# Mutating a minibinder against a JAB domain-containing protein

Our target is a JAB domain-containing protein from the TACK group.

Target sequence: MFFGKKKTQTRIPVRRMVVLARQAADGVITYAKSCHPNEGILILQGKHKENTTFITGLVIPPFSTHGPFYSGFSGYELPFDLSYIGTVHSHPSGSMRPSLEDLHNYFGVVSLIISHPYDYQTISAFDRNGNSLDLEISAE

Starting minibinder: QPLTSFARQLVEHSRAIFNYVMKLEENAGPLRGTREWRREYRAARQYLRILMRALRLENPEAYREVMREFAEYRRRRAQ

Here is the predicted structure of the unmutated complex.
């Protein structure tokens, strides 16, 4: 199965596994670097099956402003899509943990954080309660 | 070479934001310099800068093509 059978069910809770496609991880790193020193956010595409969440794509959210001038940009809205399973955002500070605001604004079934200096080792995954999830970056 | 999905999105969003920045510049008139206009203009330009930096890193050839497209538009408008 996806998890090694190192232990019986009676001792250690099984944490949900997140599998992040390599090309998606690379896109996250690129985007976070481009946003620095500002926070960036992307929508994650994938699927969730059983105890594993698969992330295979990225969606750039629509540019959102709060001024009267933005009404002329309405033609590019984010359509409803069942593949939109979560978000990733960057922490320019280097913090690898979600803030209270991050948990309040949680979307979907997975949240990734990529922290400065923005590398594979600084990507972390969390559930909606802020609990760490196991993260693996696949070769694909 | 066809663009990856992410690179294609970077191009599409960059074009959309560039057009919006051009509209803000062209339609500013009496609104130019207001607090609302300055905030919107800075936000749009910053977003465009972010997208273009990401595009440069993701696909330098596509970046150069889009930069040429934007520069040509600005030259024609300045006439």
């Amino acid at each position: 199965m996806f998890f090694g059978k190192k232990k019986t069910q009676t001792r250690i809770p099984v944490r949900r596994m997140v599998v992040l496609a390599r090309q998606a991880a690379d896109g996250v790193i690129t985007y976070a670097k481009s946003c620095h020193p500002n926070e960036g956010i992307l929508i994650l595409q994938g699927k969730h099956k059983e105890n594993t969440t698969f992330i295979t794509g990225l969606v750039i959210p629509p540019f959102s402003t709060h001024g009267p001038f933005y009404s002329g940009f309405s033609g590019y809205e984010l359509p409803f899509d069942l593949s939109y399973i979560g978000t990733v955002h960057s922490h320019p500070s280097g913090s690898m943990r979600p803030s209270l605001e991050d948990l309040h604004n949680y979307f979907g079934v997975v949240s990734l954080i990529i922290s400065h200096p923005y590398d594979y080792q600084t990507i972390s995954a969390f559930d909606r309660n802020g609990n760490s999830l196991d993260l693996e970056i696949s070769a694909e | 070479q066809p663009l990856t999905s992410f690179a294609r999105q970077l191009v599409e969003h960059s074009r959309a934001i560039f057009n919006y920045v051009m509209k803000l510049e062209e339609n500013a008139g009496p609104l130019r310099g207001t607090r609302e206009w300055r905030r919107e203009y800075r936000a749009a330009r910053q977003y465009l800068r972010i997208l273009m930096r990401a595009l440069r890193l993701e696909n330098p050839e596509a970046y150069r093509e889009v930069m040429r497209e934007f520069a040509e538009y600005r030259r024609r408008r300045a006439q």

Every structure and binding outcome we discuss comes from prediction, not from measurement.

## p.Ile50Leu

We begin in the binder's second helix, where Ile50 rests against the target's Ser34 and Cys35 and hydrogen-bonds to Ser34 through its backbone. For the p.Ile50Leu variant, predicted affinity falls sharply relative to the parent sequence, meaning our best design so far.

Leucine keeps the backbone bond but packs against the target's Tyr31 and Cys35, while binder His13 loses its hydrogen bond to the target's Ile60. Leucine branches farther from the backbone than isoleucine, so shape may be the trouble.

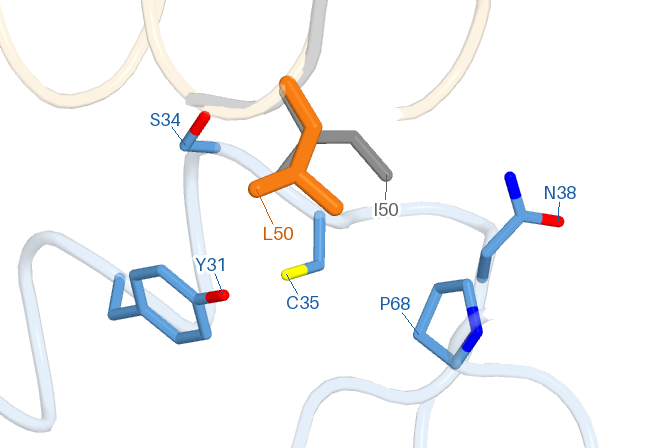
Here is p.Ile50Leu, old side chain gray and new one orange, with the target's Tyr31, Ser34, Cys35, Asn38 and Pro68 in blue. Only one of the repeated predictions is pictured each time, with dashes for its possible hydrogen bonds; the description keeps to bonds found in a majority of the models.

## p.Arg68Ala

Arg68, in the binder's third helix, has no lasting contact with the target. In the prediction, p.Arg68Ala makes binding essentially no different.

Alanine makes no contact either. Binder Ala16 and Tyr20 slip off the target's Phe73 and Tyr70, respectively, at no apparent cost. Position 68 probably lies outside the binding surface, and we keep arginine.

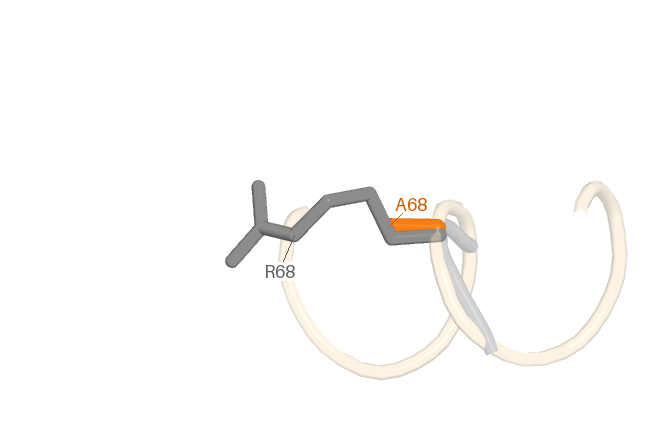
This is p.Arg68Ala, with no target residue near enough to draw.

## p.His13Asn

In the binder's first helix, His13 hydrogen-bonds to the backbone of the target's Ile60 and packs against Ile60 and Tyr76. Next to the parent sequence, the p.His13Asn variant is predicted to bind about equally well.

The smaller asparagine only grazes Ile60, which suggests that the histidine's contacts contribute little. With nothing gained, His13 stays.

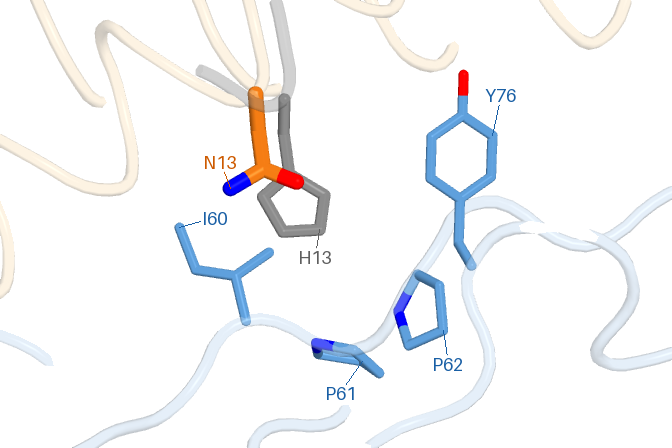
We see p.His13Asn beside the target's Ile60, Pro61, Pro62 and Tyr76.

## p.Tyr47Gln

Tyr47, on the binder's second helix, hydrogen-bonds to the backbone of the target's Pro61 and leans on Phe63. Once p.Tyr47Gln is made, the binder is expected to grip the target more tightly than the parent sequence does.

Glutamine keeps the Phe63 contact without the Pro61 bond, and binder Leu51 now reaches the target's Ile60. Meanwhile, binder His13 and Glu40 lose their hydrogen bonds to the target's Ile60 and Thr65, and binder Ile50 stops packing on the target's Ser34. Perhaps removing the bulky ring lets the helix settle more comfortably. This variant becomes the parent sequence.

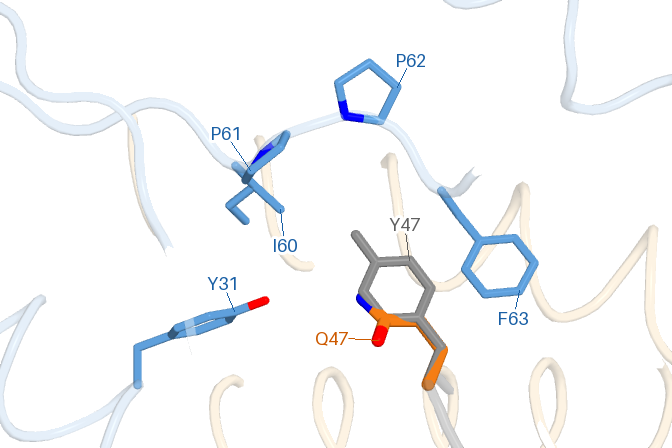
Around p.Tyr47Gln are the target's Tyr31, Ile60, Pro61, Pro62 and Phe63.

## p.Ala54Ser

Farther along that helix, Ala54 just brushes the target's Thr30, Tyr31 and Ser34. For the p.Ala54Ser variant, computed affinity drops below that of the parent sequence.

The new serine makes a backbone hydrogen bond to the target's Ser34, while binder Ile50 trades its own bond to Ser34 for packing. Binder Tyr20 also picks up the target's Phe73. One plausible reading is that anything larger than a methyl group fits poorly so close to the target's helix. We keep alanine.

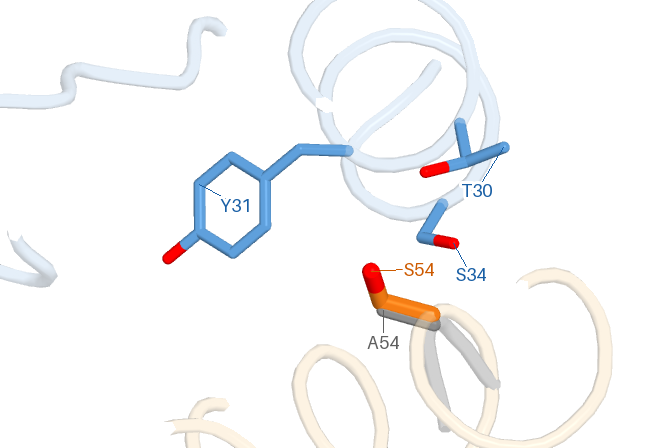
This view places p.Ala54Ser against the target's Thr30, Tyr31 and Ser34.

## p.Glu40Asp

Glu40, earlier in the binder's second helix, lies against the target's loop at Thr65, His66 and Phe69, and hydrogen-bonds to the His66 backbone. The p.Glu40Asp mutation makes predicted binding stronger.

Yet aspartate has no steady contact with the target, so the contacts don't explain the gain. Possibly the shorter side chain keeps its negative charge in water, sparing the cost of burying it against the loop. We carry Asp40 forward with Gln47 as the new parent sequence.

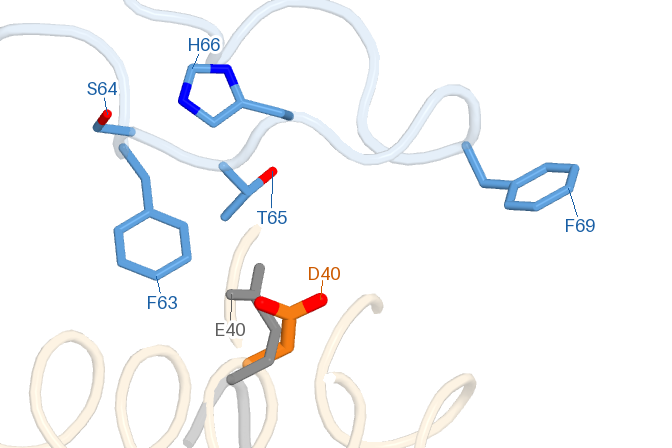
Here p.Glu40Asp appears with the target's Phe63, Ser64, Thr65, His66 and Phe69.

## p.Ile17Leu

Back on the binder's first helix, Ile17 packs against the target's Phe63. Compared with the parent sequence, the p.Ile17Leu variant binds about as well in the model.

Leucine covers the same ring, and binder Gln47 gains a hydrogen bond to the target's Tyr31. This aromatic surface seems content with either branching pattern, and we stay with isoleucine.

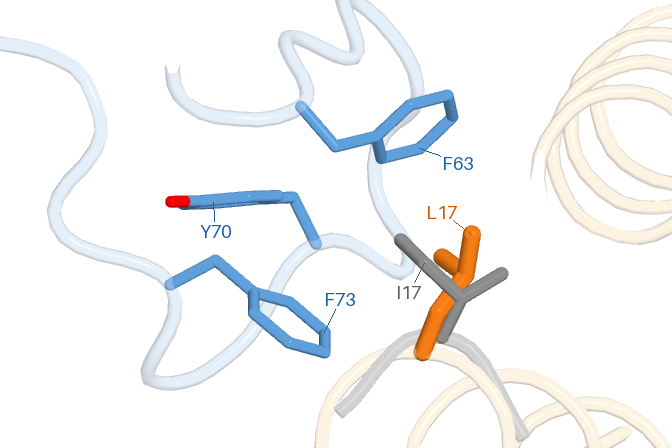
We see p.Ile17Leu near the target's Phe63, Tyr70 and Phe73.

## p.Gly29Arg

Gly29, toward the end of the binder's first helix, makes no persistent target contact. With p.Gly29Arg in place, the binder should, by prediction, hold on about as tightly as the parent sequence.

Even the long, charged arginine finds no steady partner on the target, presumably because it sits away from the interface. Glycine stays.

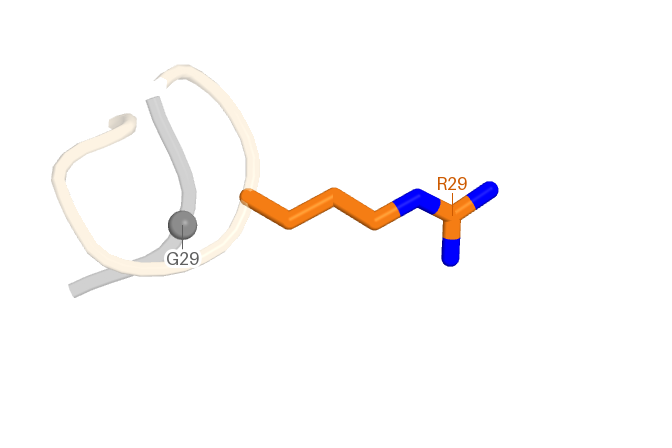
This is p.Gly29Arg, with no target residue close enough to show.

## p.Leu57Glu

Leu57, late in the binder's second helix, rests on the target's Thr30. For the p.Leu57Glu variant, predicted affinity stays about level with the parent sequence.

Glutamate also rests on Thr30, and binder Ile50 regains its packing against the target's Ser34. This is probably an exposed rim, where glutamate's methylene groups can make the contact while its charge remains solvated. We retain leucine.

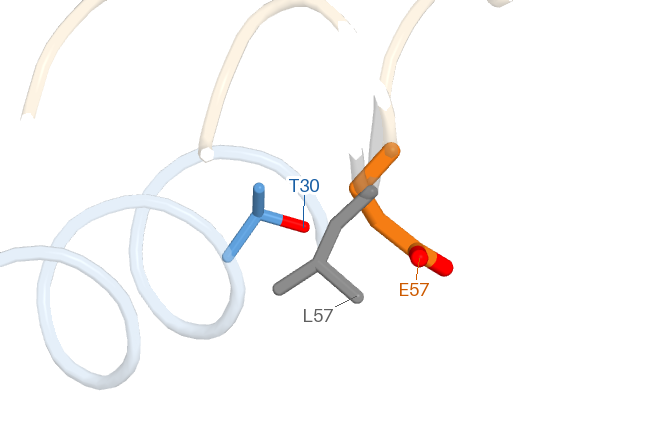
Here p.Leu57Glu sits next to the target's Thr30.

## p.Ile17Met

We return to binder Ile17 and its contact with the target's Phe63. The p.Ile17Met mutation leaves computed binding much the same.

Methionine takes over that contact, although binder Ala44 loses touch with the same ring. Taken with the leucine variant, this suggests that position 17 needs a medium-sized hydrophobic group of no particular shape. The parent sequence is unchanged.

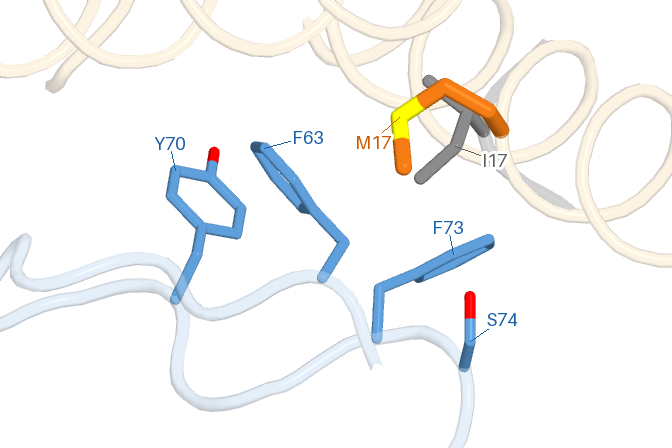
Around p.Ile17Met are the target's Phe63, Tyr70, Phe73 and Ser74.

## p.Ile50Leu, with Asp40 and Gln47 present

In the current parent sequence, binder Ile50 packs against the target's Tyr31 and Cys35 and keeps its backbone bond to Ser34. Next to that parent, the p.Ile50Leu variant is predicted to bind far worse.

Leucine has the same partners, and binder Ala54 even adds a backbone bond to the target's Ser34, so the contacts offer no explanation. Seeing this loss in both backgrounds suggests that isoleucine's shape matters here, and we keep it.

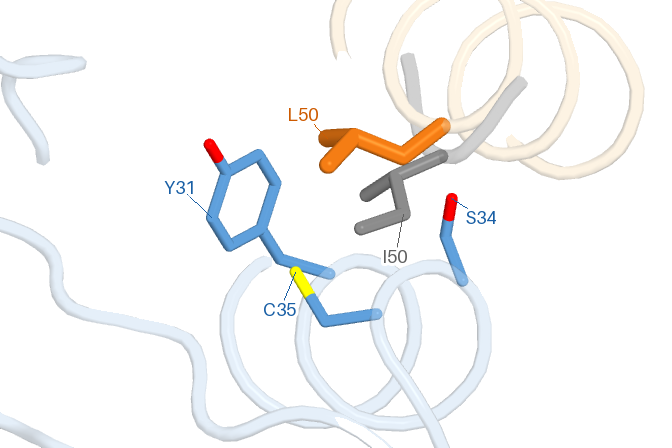
This view shows p.Ile50Leu with the target's Tyr31, Ser34 and Cys35.

## p.Leu10Ile

Leu10, in the binder's first helix, makes a hydrophobic contact with the target's Ile60. Once p.Leu10Ile is made, the modelled grip is about as tight as that of the parent sequence.

Isoleucine preserves the contact, though binder Leu51 lets go of Ile60. At the target's Ser34, the backbone bond passes from binder Ile50 to Ala54, and Ile50 packs there instead. A similar hydrophobic bulk seems sufficient at position 10. Leucine remains.

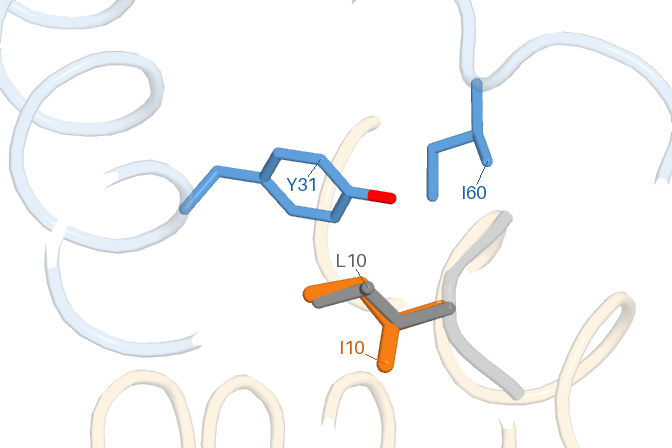
We see p.Leu10Ile beside the target's Tyr31 and Ile60.

## p.Gln9Lys

Next door, binder Gln9 hydrogen-bonds to the backbone of the target's Leu58 and Ile60, and also packs on Ile60. For the p.Gln9Lys variant, predicted affinity falls steeply relative to the parent sequence.

Lysine bonds to Leu58 and lies against it, but loses Ile60, while binder Ala54 gains a backbone bond to the target's Ser34. Glutamine's amide can both donate and accept hydrogen bonds, which suits an exposed stretch of backbone. Lysine's amine can only donate, and that is probably why it falls short.

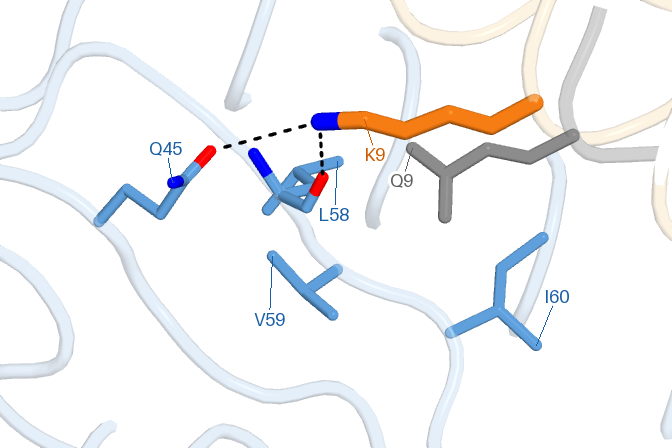
Here is p.Gln9Lys with the target's Gln45, Leu58, Val59 and Ile60.

## p.Gln9Met

We start again from binder Gln9, bonded to the target's backbone at Leu58 and Ile60. The p.Gln9Met mutation makes predicted binding much weaker.

Methionine packs against the target's Val59 and Ile60 but forms no hydrogen bond there. Neither a positive charge nor a hydrophobic chain of similar length seems able to replace the amide, so glutamine stays.

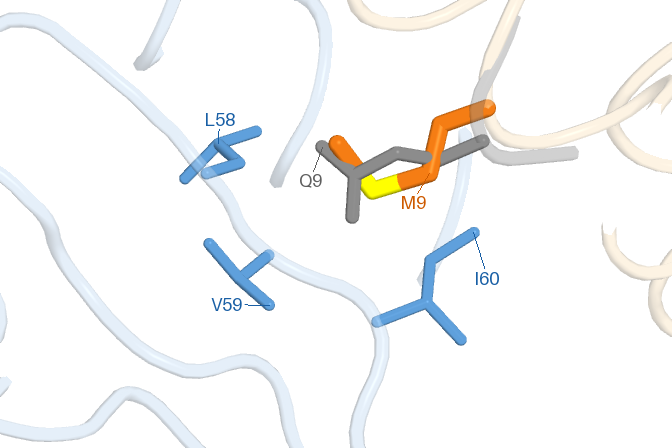
This view places p.Gln9Met by the target's Leu58, Val59 and Ile60.

## p.Ala54Phe

Binder Ala54, you will recall, lightly touches the target's Thr30, Tyr31 and Ser34. Next to the parent sequence, the p.Ala54Phe variant is expected to bind far worse.

The prediction yields no reliable bound arrangement, so we cannot describe new contacts. With the smaller loss for serine, this points to a tight space that an aromatic ring would badly overfill. We keep alanine.

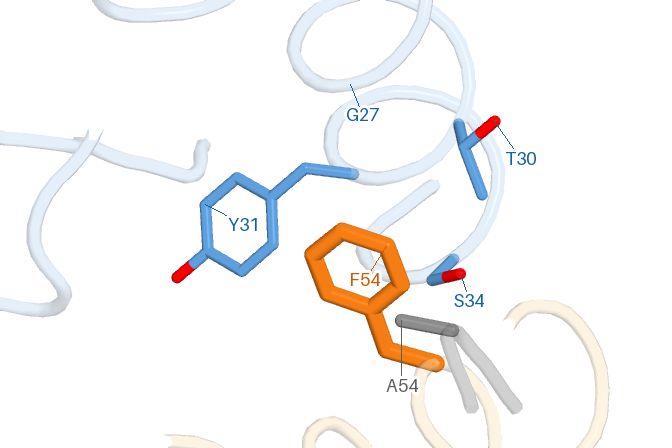
Around p.Ala54Phe are the target's Gly27, Thr30, Tyr31 and Ser34.

## p.Leu10Ser

Binder Leu10 is still packed against the target's Ile60. Once p.Leu10Ser is made, the binder is predicted to grip far more loosely than the parent sequence does.

The model cannot place this variant on the target with confidence. Since isoleucine is tolerated, the likely problem is that small, polar serine leaves a hydrophobic surface uncovered. Leucine stays.

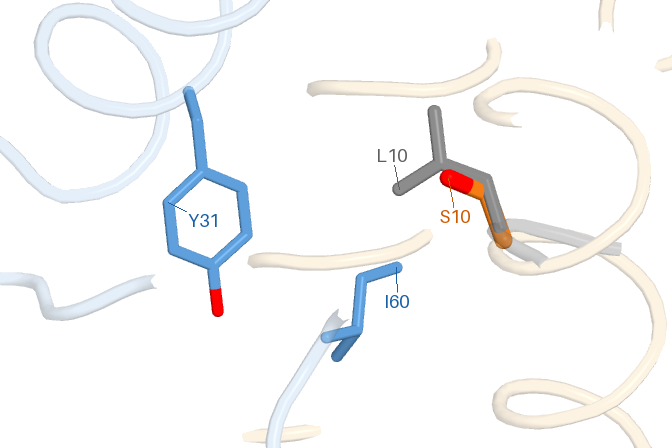
Here p.Leu10Ser appears with the target's Tyr31 and Ile60.

## The overall best design

The best design is p.Glu40Asp/p.Tyr47Gln. It is predicted to bind far better than the starting minibinder, with a confidently modelled interface.

Final sequence: QPLTSFARQLVEHSRAIFNYVMKLEENAGPLRGTREWRRDYRAARQQLRILMRALRLENPEAYREVMREFAEYRRRRAQ

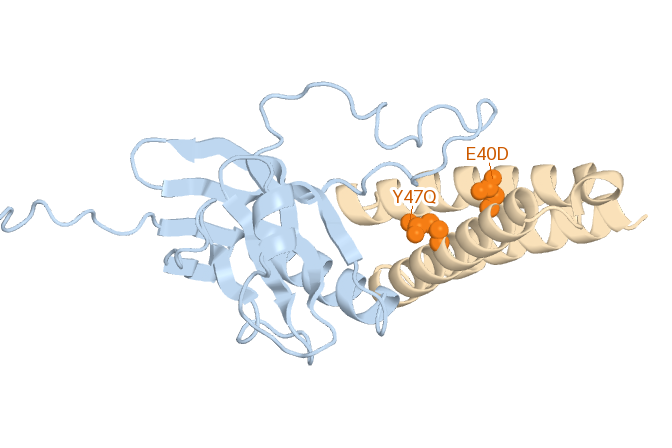
The whole final complex shows the target in pale blue, the binder in pale orange, and the Asp40 and Gln47 side chains as orange spheres.

## What this target wants from a binder

Around the target's Leu58 and Ile60, the predictions favor a glutamine amide at binder position 9 and a sizeable hydrophobic residue, leucine or isoleucine, at position 10. Binder Phe6, never mutated here, spans the target's Gly27, Tyr31, Leu42, Leu58 and Ile60. Binder His13 and Leu51 also touch Ile60, though position 13 accepts asparagine.

Along the target's helix from Thr30 to Cys35, they favor isoleucine at binder position 50 and a small alanine at 54. Binder Arg53, also untested, bonds to the target's Ser34 backbone, while position 57 takes leucine or glutamate.

The target's Phe63 is covered by binder Ile17, Tyr20, Ala44 and Gln47. Here the predictions accept isoleucine, leucine or methionine at 17, and prefer glutamine to tyrosine at 47. Nearby, at 40, they prefer an aspartate that stays clear of the target's loop.

They argue against lysine or methionine at binder position 9, serine at 10, leucine at 50, and serine or phenylalanine at 54. They also warn against judging a design by its hydrogen bonds alone, since both mutations we keep give one up.